# Nanobody mutations against Arabidopsis RKP

The target is RKP, an E3 ubiquitin-protein ligase from Arabidopsis thaliana, and the sequence used may represent a single domain.

Target sequence: KLHGDLDVSVSQREGISVVHHGVGPPIVGLEEFSICGDIRIVKPPLVLESLALFSSARANACIWKGKWMYEVALETSGIQQLGWATLACPFTDQKGVGDADDSYAFDGRRVSKWNKEAEPYGQSWVAGDVIGCCIDLNCDEIYFYRNGVSLGAAFTGIRKLGPGFGYYPAISLSQGERCELNFGAYPF

Starting nanobody: QVQLQESGGGLVQAGGSLRLSCTTSQFNFKHYAFSWFRQAPGEEREFVGAISWSGGETDYADSVKGRFTISRDNAKNTFYLQMNSLKTEDTAVYYCAADRAIEYTSPSEYVYWGQGTQVTVSS

The site on RKP combines strand residues, including Phe54, Gln81 and Trp114, with loops carrying hydrophobic Leu53 and Ile79, polar Gln94, and charged Lys95, Asp99, Arg109 and Arg110. All structures and binding effects described here are computed predictions, not measurements.

Each mutant is made from the running best, initially the starting nanobody, and compared with it. Mutations lie in the nanobody's binding loops, CDR1, CDR2 and CDR3, and numbering is sequential along each chain.

## p.Lys30Trp

What happens when tryptophan replaces this CDR1 lysine? Predicted affinity is about the same, so lysine stays.

Lys30 rests against target Trp114, hydrogen-bonds to the Lys116 backbone and forms a salt bridge with Glu117. Tryptophan trades the polar links for packing against target Trp114, Glu117 and Ala118. Contacts also shift elsewhere, and the gains and losses may cancel.

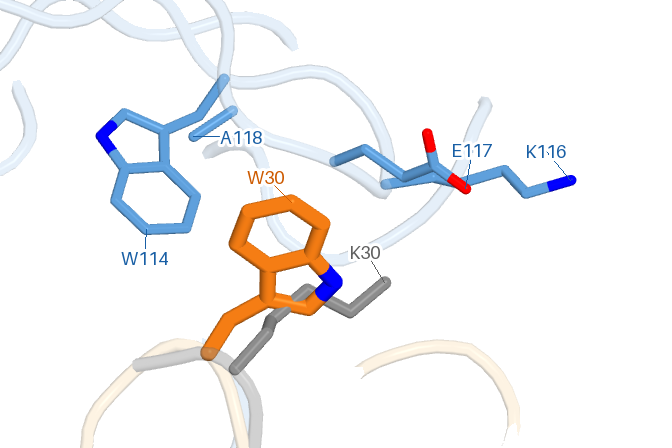
The p.Lys30Trp site, with the old side chain gray, the new one orange, and target Trp114, Lys116, Glu117 and Ala118 blue. These views use one predicted model apiece and draw its polar contacts as dashes; the text counts only contacts that most of the models share.

## p.Ala101Val

How does valine compare with alanine at this CDR3 position? Predicted affinity is probably lower, and the running best stands.

Ala101 sits against target Ile79. The mutant cannot be placed reliably on RKP, so crowding by the branched side chain is only a possible explanation.

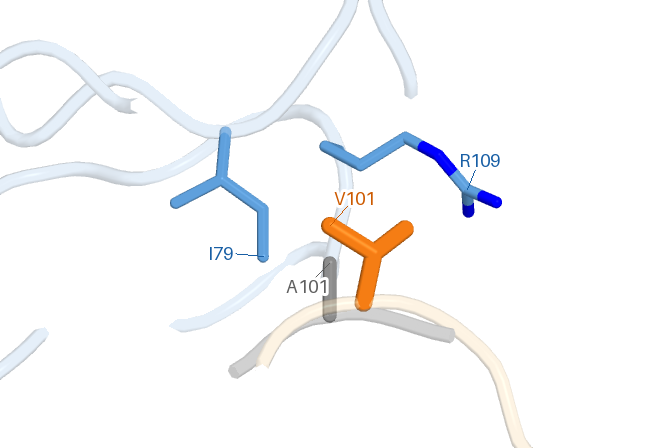
The p.Ala101Val site with target Ile79 and Arg109.

## p.Ala101Trp

What does tryptophan do in the same place? Predicted affinity is far lower, so alanine remains.

Again no dependable bound arrangement emerges. The space beside target Ile79 that accommodates a methyl group may be too tight for an indole ring.

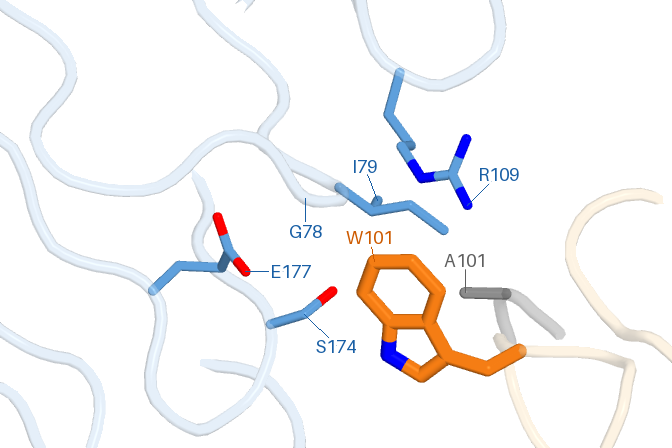
The p.Ala101Trp site with target residues including Ile79, Arg109 and Glu177.

## p.Ala101Gly

And if position 101 becomes glycine? Predicted affinity is far higher, and this mutant becomes the running best.

Where alanine presses on target Ile79, glycine only grazes Ile79 and Arg110. Binder Asn28 gains a hydrogen bond to the target Gln94 backbone, while binder Phe27 loses its packing there. Together, the variants at 101 suggest that CDR3 needs either minimal bulk here or glycine's backbone freedom.

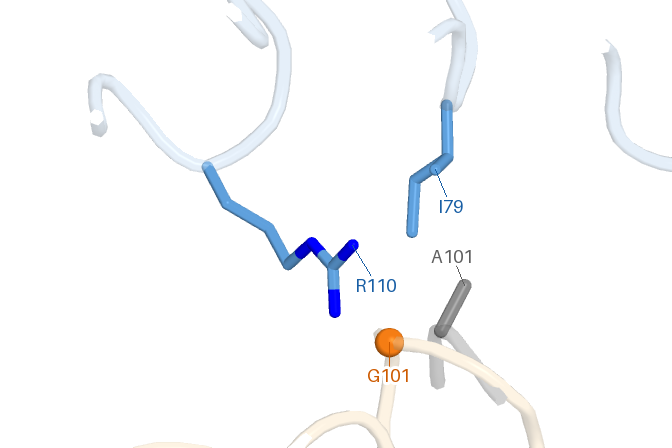
The p.Ala101Gly site with target Ile79 and Arg110.

## p.Gln26Glu

Does a negative charge at this CDR1 position matter? Predicted affinity is essentially unchanged, and glutamine is retained.

Both residues merely brush target Gln94, so the charge has no evident partner. Binder Asn28 loses a backbone hydrogen bond to that glutamine and binder Tyr32 stops packing against it, without a clear cost.

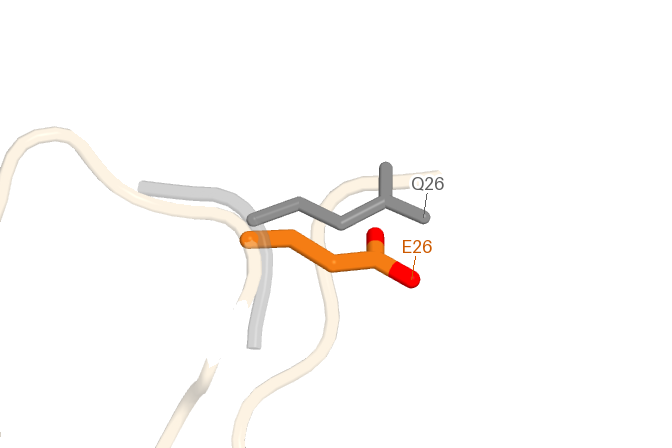
The p.Gln26Glu site, with no target residue near enough to draw.

## p.Phe27Lys

What follows from exchanging this CDR1 phenylalanine for lysine? The mutant has far lower predicted affinity and is set aside.

Phe27 makes only glancing contact with target Gln94, yet the lysine mutant has no reliable placement. Direct contacts do not explain this, though the aromatic ring may support the loop's shape.

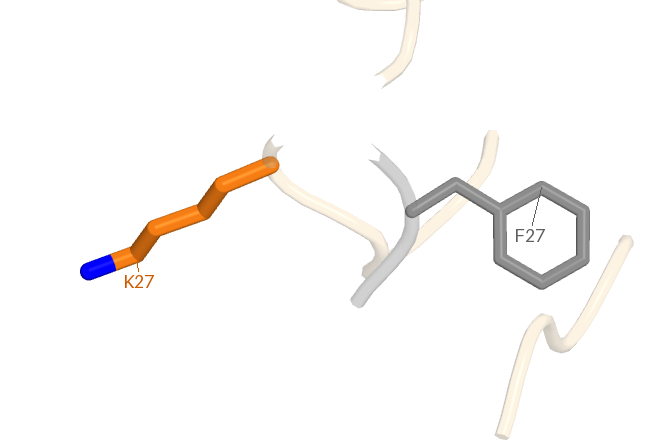
The p.Phe27Lys site, with the old binder laid onto the new pose and no target residue within drawing range.

## p.Trp53Asp

How does aspartate fare in place of this CDR2 tryptophan? Predicted affinity is far lower, and tryptophan stays.

Trp53 lies against target Arg110, Trp114 and Ala118, whereas the mutant yields no trustworthy complex. Aspartate could in principle pair with arginine, but it probably cannot replace the ring's broad packing surface.

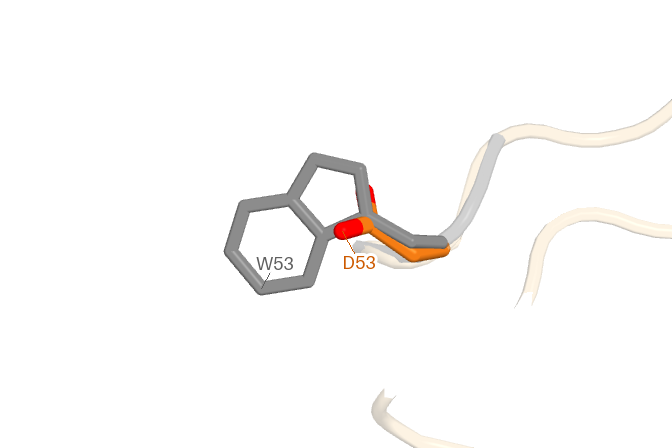
The p.Trp53Asp site, with the old binder overlaid on the new pose and no target residue close enough to show.

## p.Gln26Asn

What if glutamine 26 is shortened to asparagine? Predicted affinity is higher, and Asn26 joins Gly101 in the running best.

The side chain keeps its amide and loses a methylene group. Contact with target Gln94 is marginal before and after, leaving the gain unexplained.

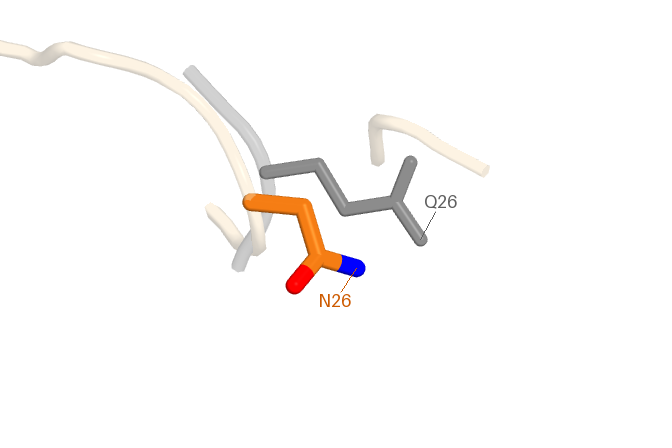
The p.Gln26Asn site, with no target residue near enough to draw.

## p.Asn28Arg

What is the effect of arginine at this CDR1 position? Predicted affinity is far lower, so asparagine is kept.

Asn28 nestles against target Gln94, shares backbone-mediated hydrogen bonds with it, and also bonds to target Asp99. The mutant's placement is uncertain. A long, positive side chain may fit poorly into this compact polar network near target Lys95 and Arg110.

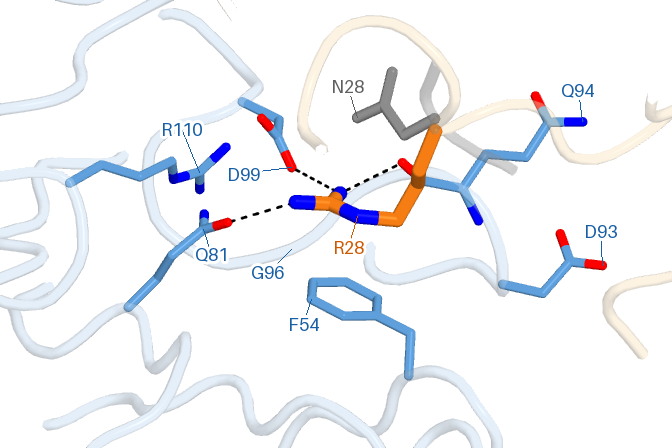
The p.Asn28Arg site, with the old binder laid onto the new pose and target residues including Gln94, Asp99 and Arg110.

## p.Asn28Thr + p.Ile102Val

How do threonine in CDR1 and valine in CDR3 act together? They give lower predicted affinity, and neither is carried forward.

Thr28 preserves the backbone-mediated bonds with target Gln94 but loses the packing there and the bond to target Asp99. Ile102 fits against target Ile79 and Arg109, while the smaller valine only skims Arg109. Binder Tyr112 also loses its packing against target Leu53. Either mutation, or both, could be responsible.

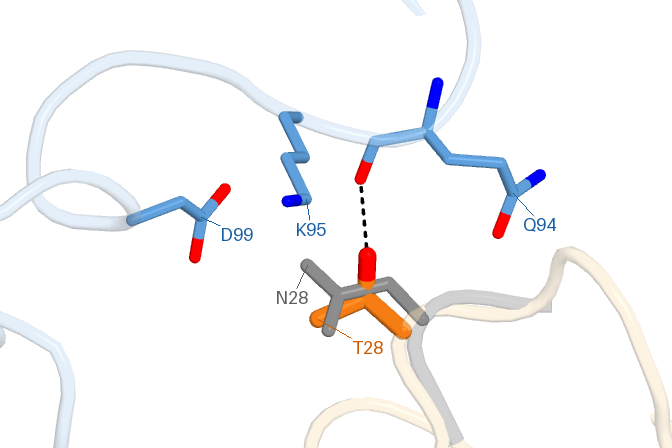
The p.Asn28Thr site with target Gln94, Lys95 and Asp99.

## p.Asn28Asp + p.Ile102Leu

What about aspartate and leucine at those positions? Predicted affinity is higher, and both enter the running best.

Asp28 keeps a backbone hydrogen bond and packing with target Gln94, and adds packing and a salt bridge with target Lys95. Leu102 maintains isoleucine's contacts with target Ile79 and Arg109.

There are apparent costs: Asp28 puts a like charge beside target Asp99, and binder Lys30 loses its salt bridge to target Glu117 while lying near Lys95. The new charge pairing may help, but neither mutation can be credited alone.

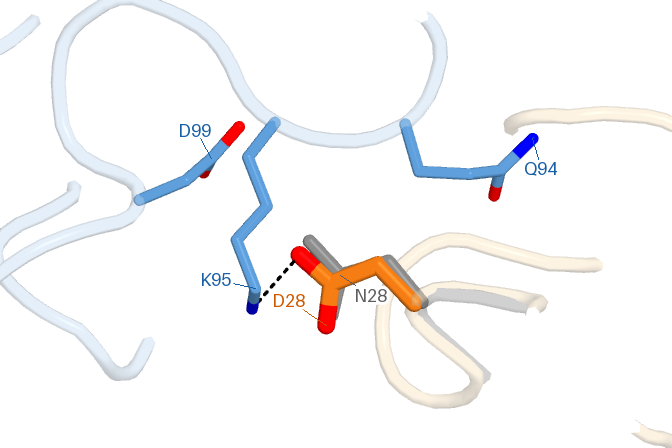
The p.Asn28Asp site with target Gln94, Lys95 and Asp99.

## p.Phe27Pro

What does proline do at position 27? Predicted affinity is lower, so phenylalanine remains.

Phenylalanine's faint contact with target Gln94 gives way to no persistent contact. Binder Asp28 loses its backbone bond and packing with that glutamine, although binder Asn26 gains a hydrogen bond to it. As with lysine, an altered CDR1 shape is a plausible cause.

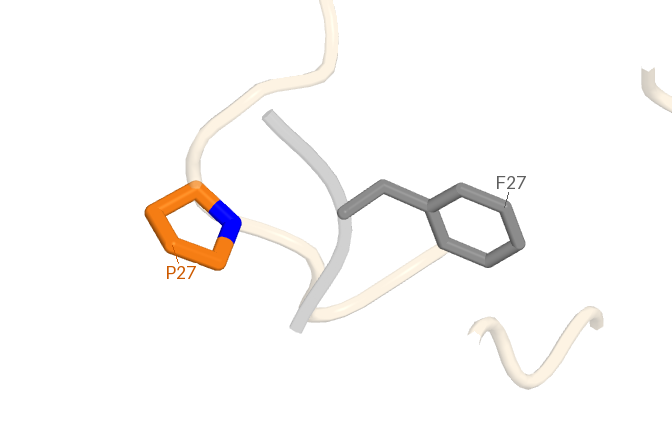
The p.Phe27Pro site, with the old binder overlaid on the new pose and no target residue within drawing range.

## p.Arg100Ile

How does isoleucine compare with this CDR3 arginine? Predicted affinity is far lower, and arginine is retained.

Arg100 lies against target Phe54, hydrogen-bonds to Gln81 and the Gln94 backbone, and forms a salt bridge with Asp99. Isoleucine keeps only the Phe54 contact, and binder Asp28 and Leu102 also lose some packing. The polar network apparently outweighs any repulsion between Arg100 and target Arg110.

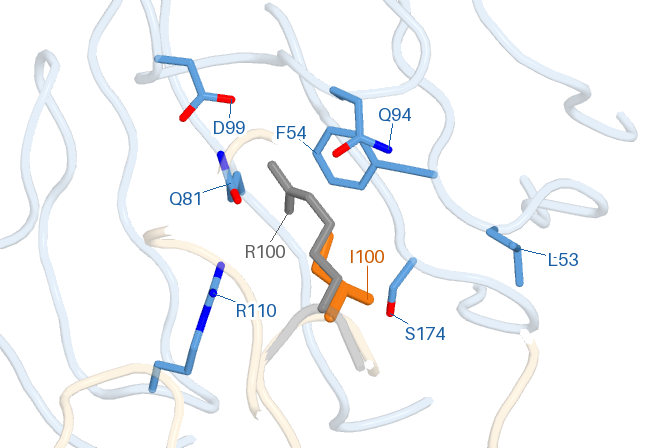
The p.Arg100Ile site with target residues including Phe54, Gln81, Gln94 and Asp99.

## p.Asp28His

What changes when histidine replaces aspartate 28? Predicted affinity stays about level, and the running best keeps aspartate.

Histidine retains the contacts with target Gln94 and lies against Lys95 and Asp99, but lacks the salt bridge. Meanwhile, binder Lys30 regains its pairing with target Glu117. These changes may offset each other, so a negative charge at 28 does not appear essential.

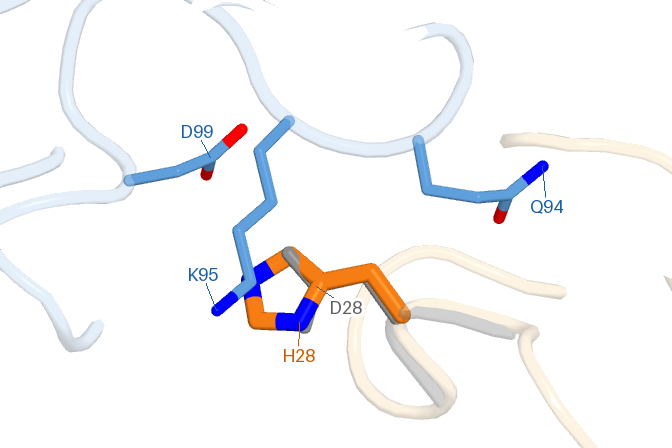
The p.Asp28His site with target Gln94, Lys95 and Asp99.

## p.Gln26Asn + p.Asn28Asp + p.Ala101Gly + p.Ile102Leu

The best design overall carries these four mutations. Its predicted affinity is far higher than the starting nanobody's, and its interface is modelled with confidence.

Final sequence: QVQLQESGGGLVQAGGSLRLSCTTSNFDFKHYAFSWFRQAPGEEREFVGAISWSGGETDYADSVKGRFTISRDNAKNTFYLQMNSLKTEDTAVYYCAADRGLEYTSPSEYVYWGQGTQVTVSS

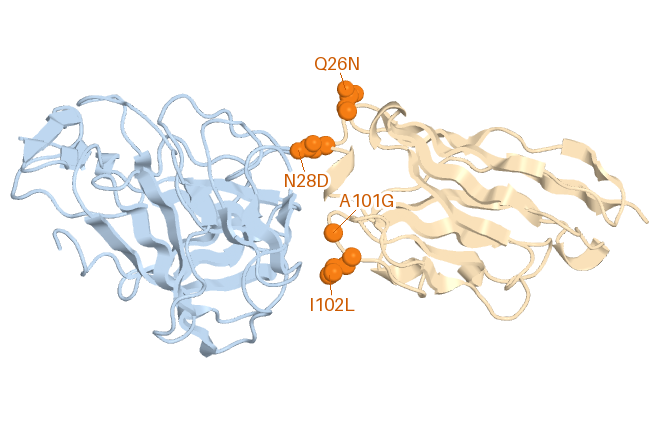
The whole final complex, with the target pale blue, the binder pale orange and side chains that differ from the start as orange spheres.

The predictions favor a binder anchored by a broad aromatic, Trp53, against target Arg110, Trp114 and Ala118, and by Arg100 in the polar network around target Asp99. Binder His31 and Tyr32 add hydrogen bonds, and Val111 and Tyr112 cover target Leu53, although no mutant tests these positions.

In CDR3, the predictions favor glycine at 101 and, alongside Asp28, leucine at 102 reaching target Ile79 and Arg109. In CDR1, they favor asparagine at 26, phenylalanine at 27, and aspartate or histidine at 28, while position 30 accepts lysine or tryptophan. They argue against bulk at 101, arginine at 28, lysine or proline at 27, aspartate at 53, isoleucine at 100, and the combination of Thr28 with Val102.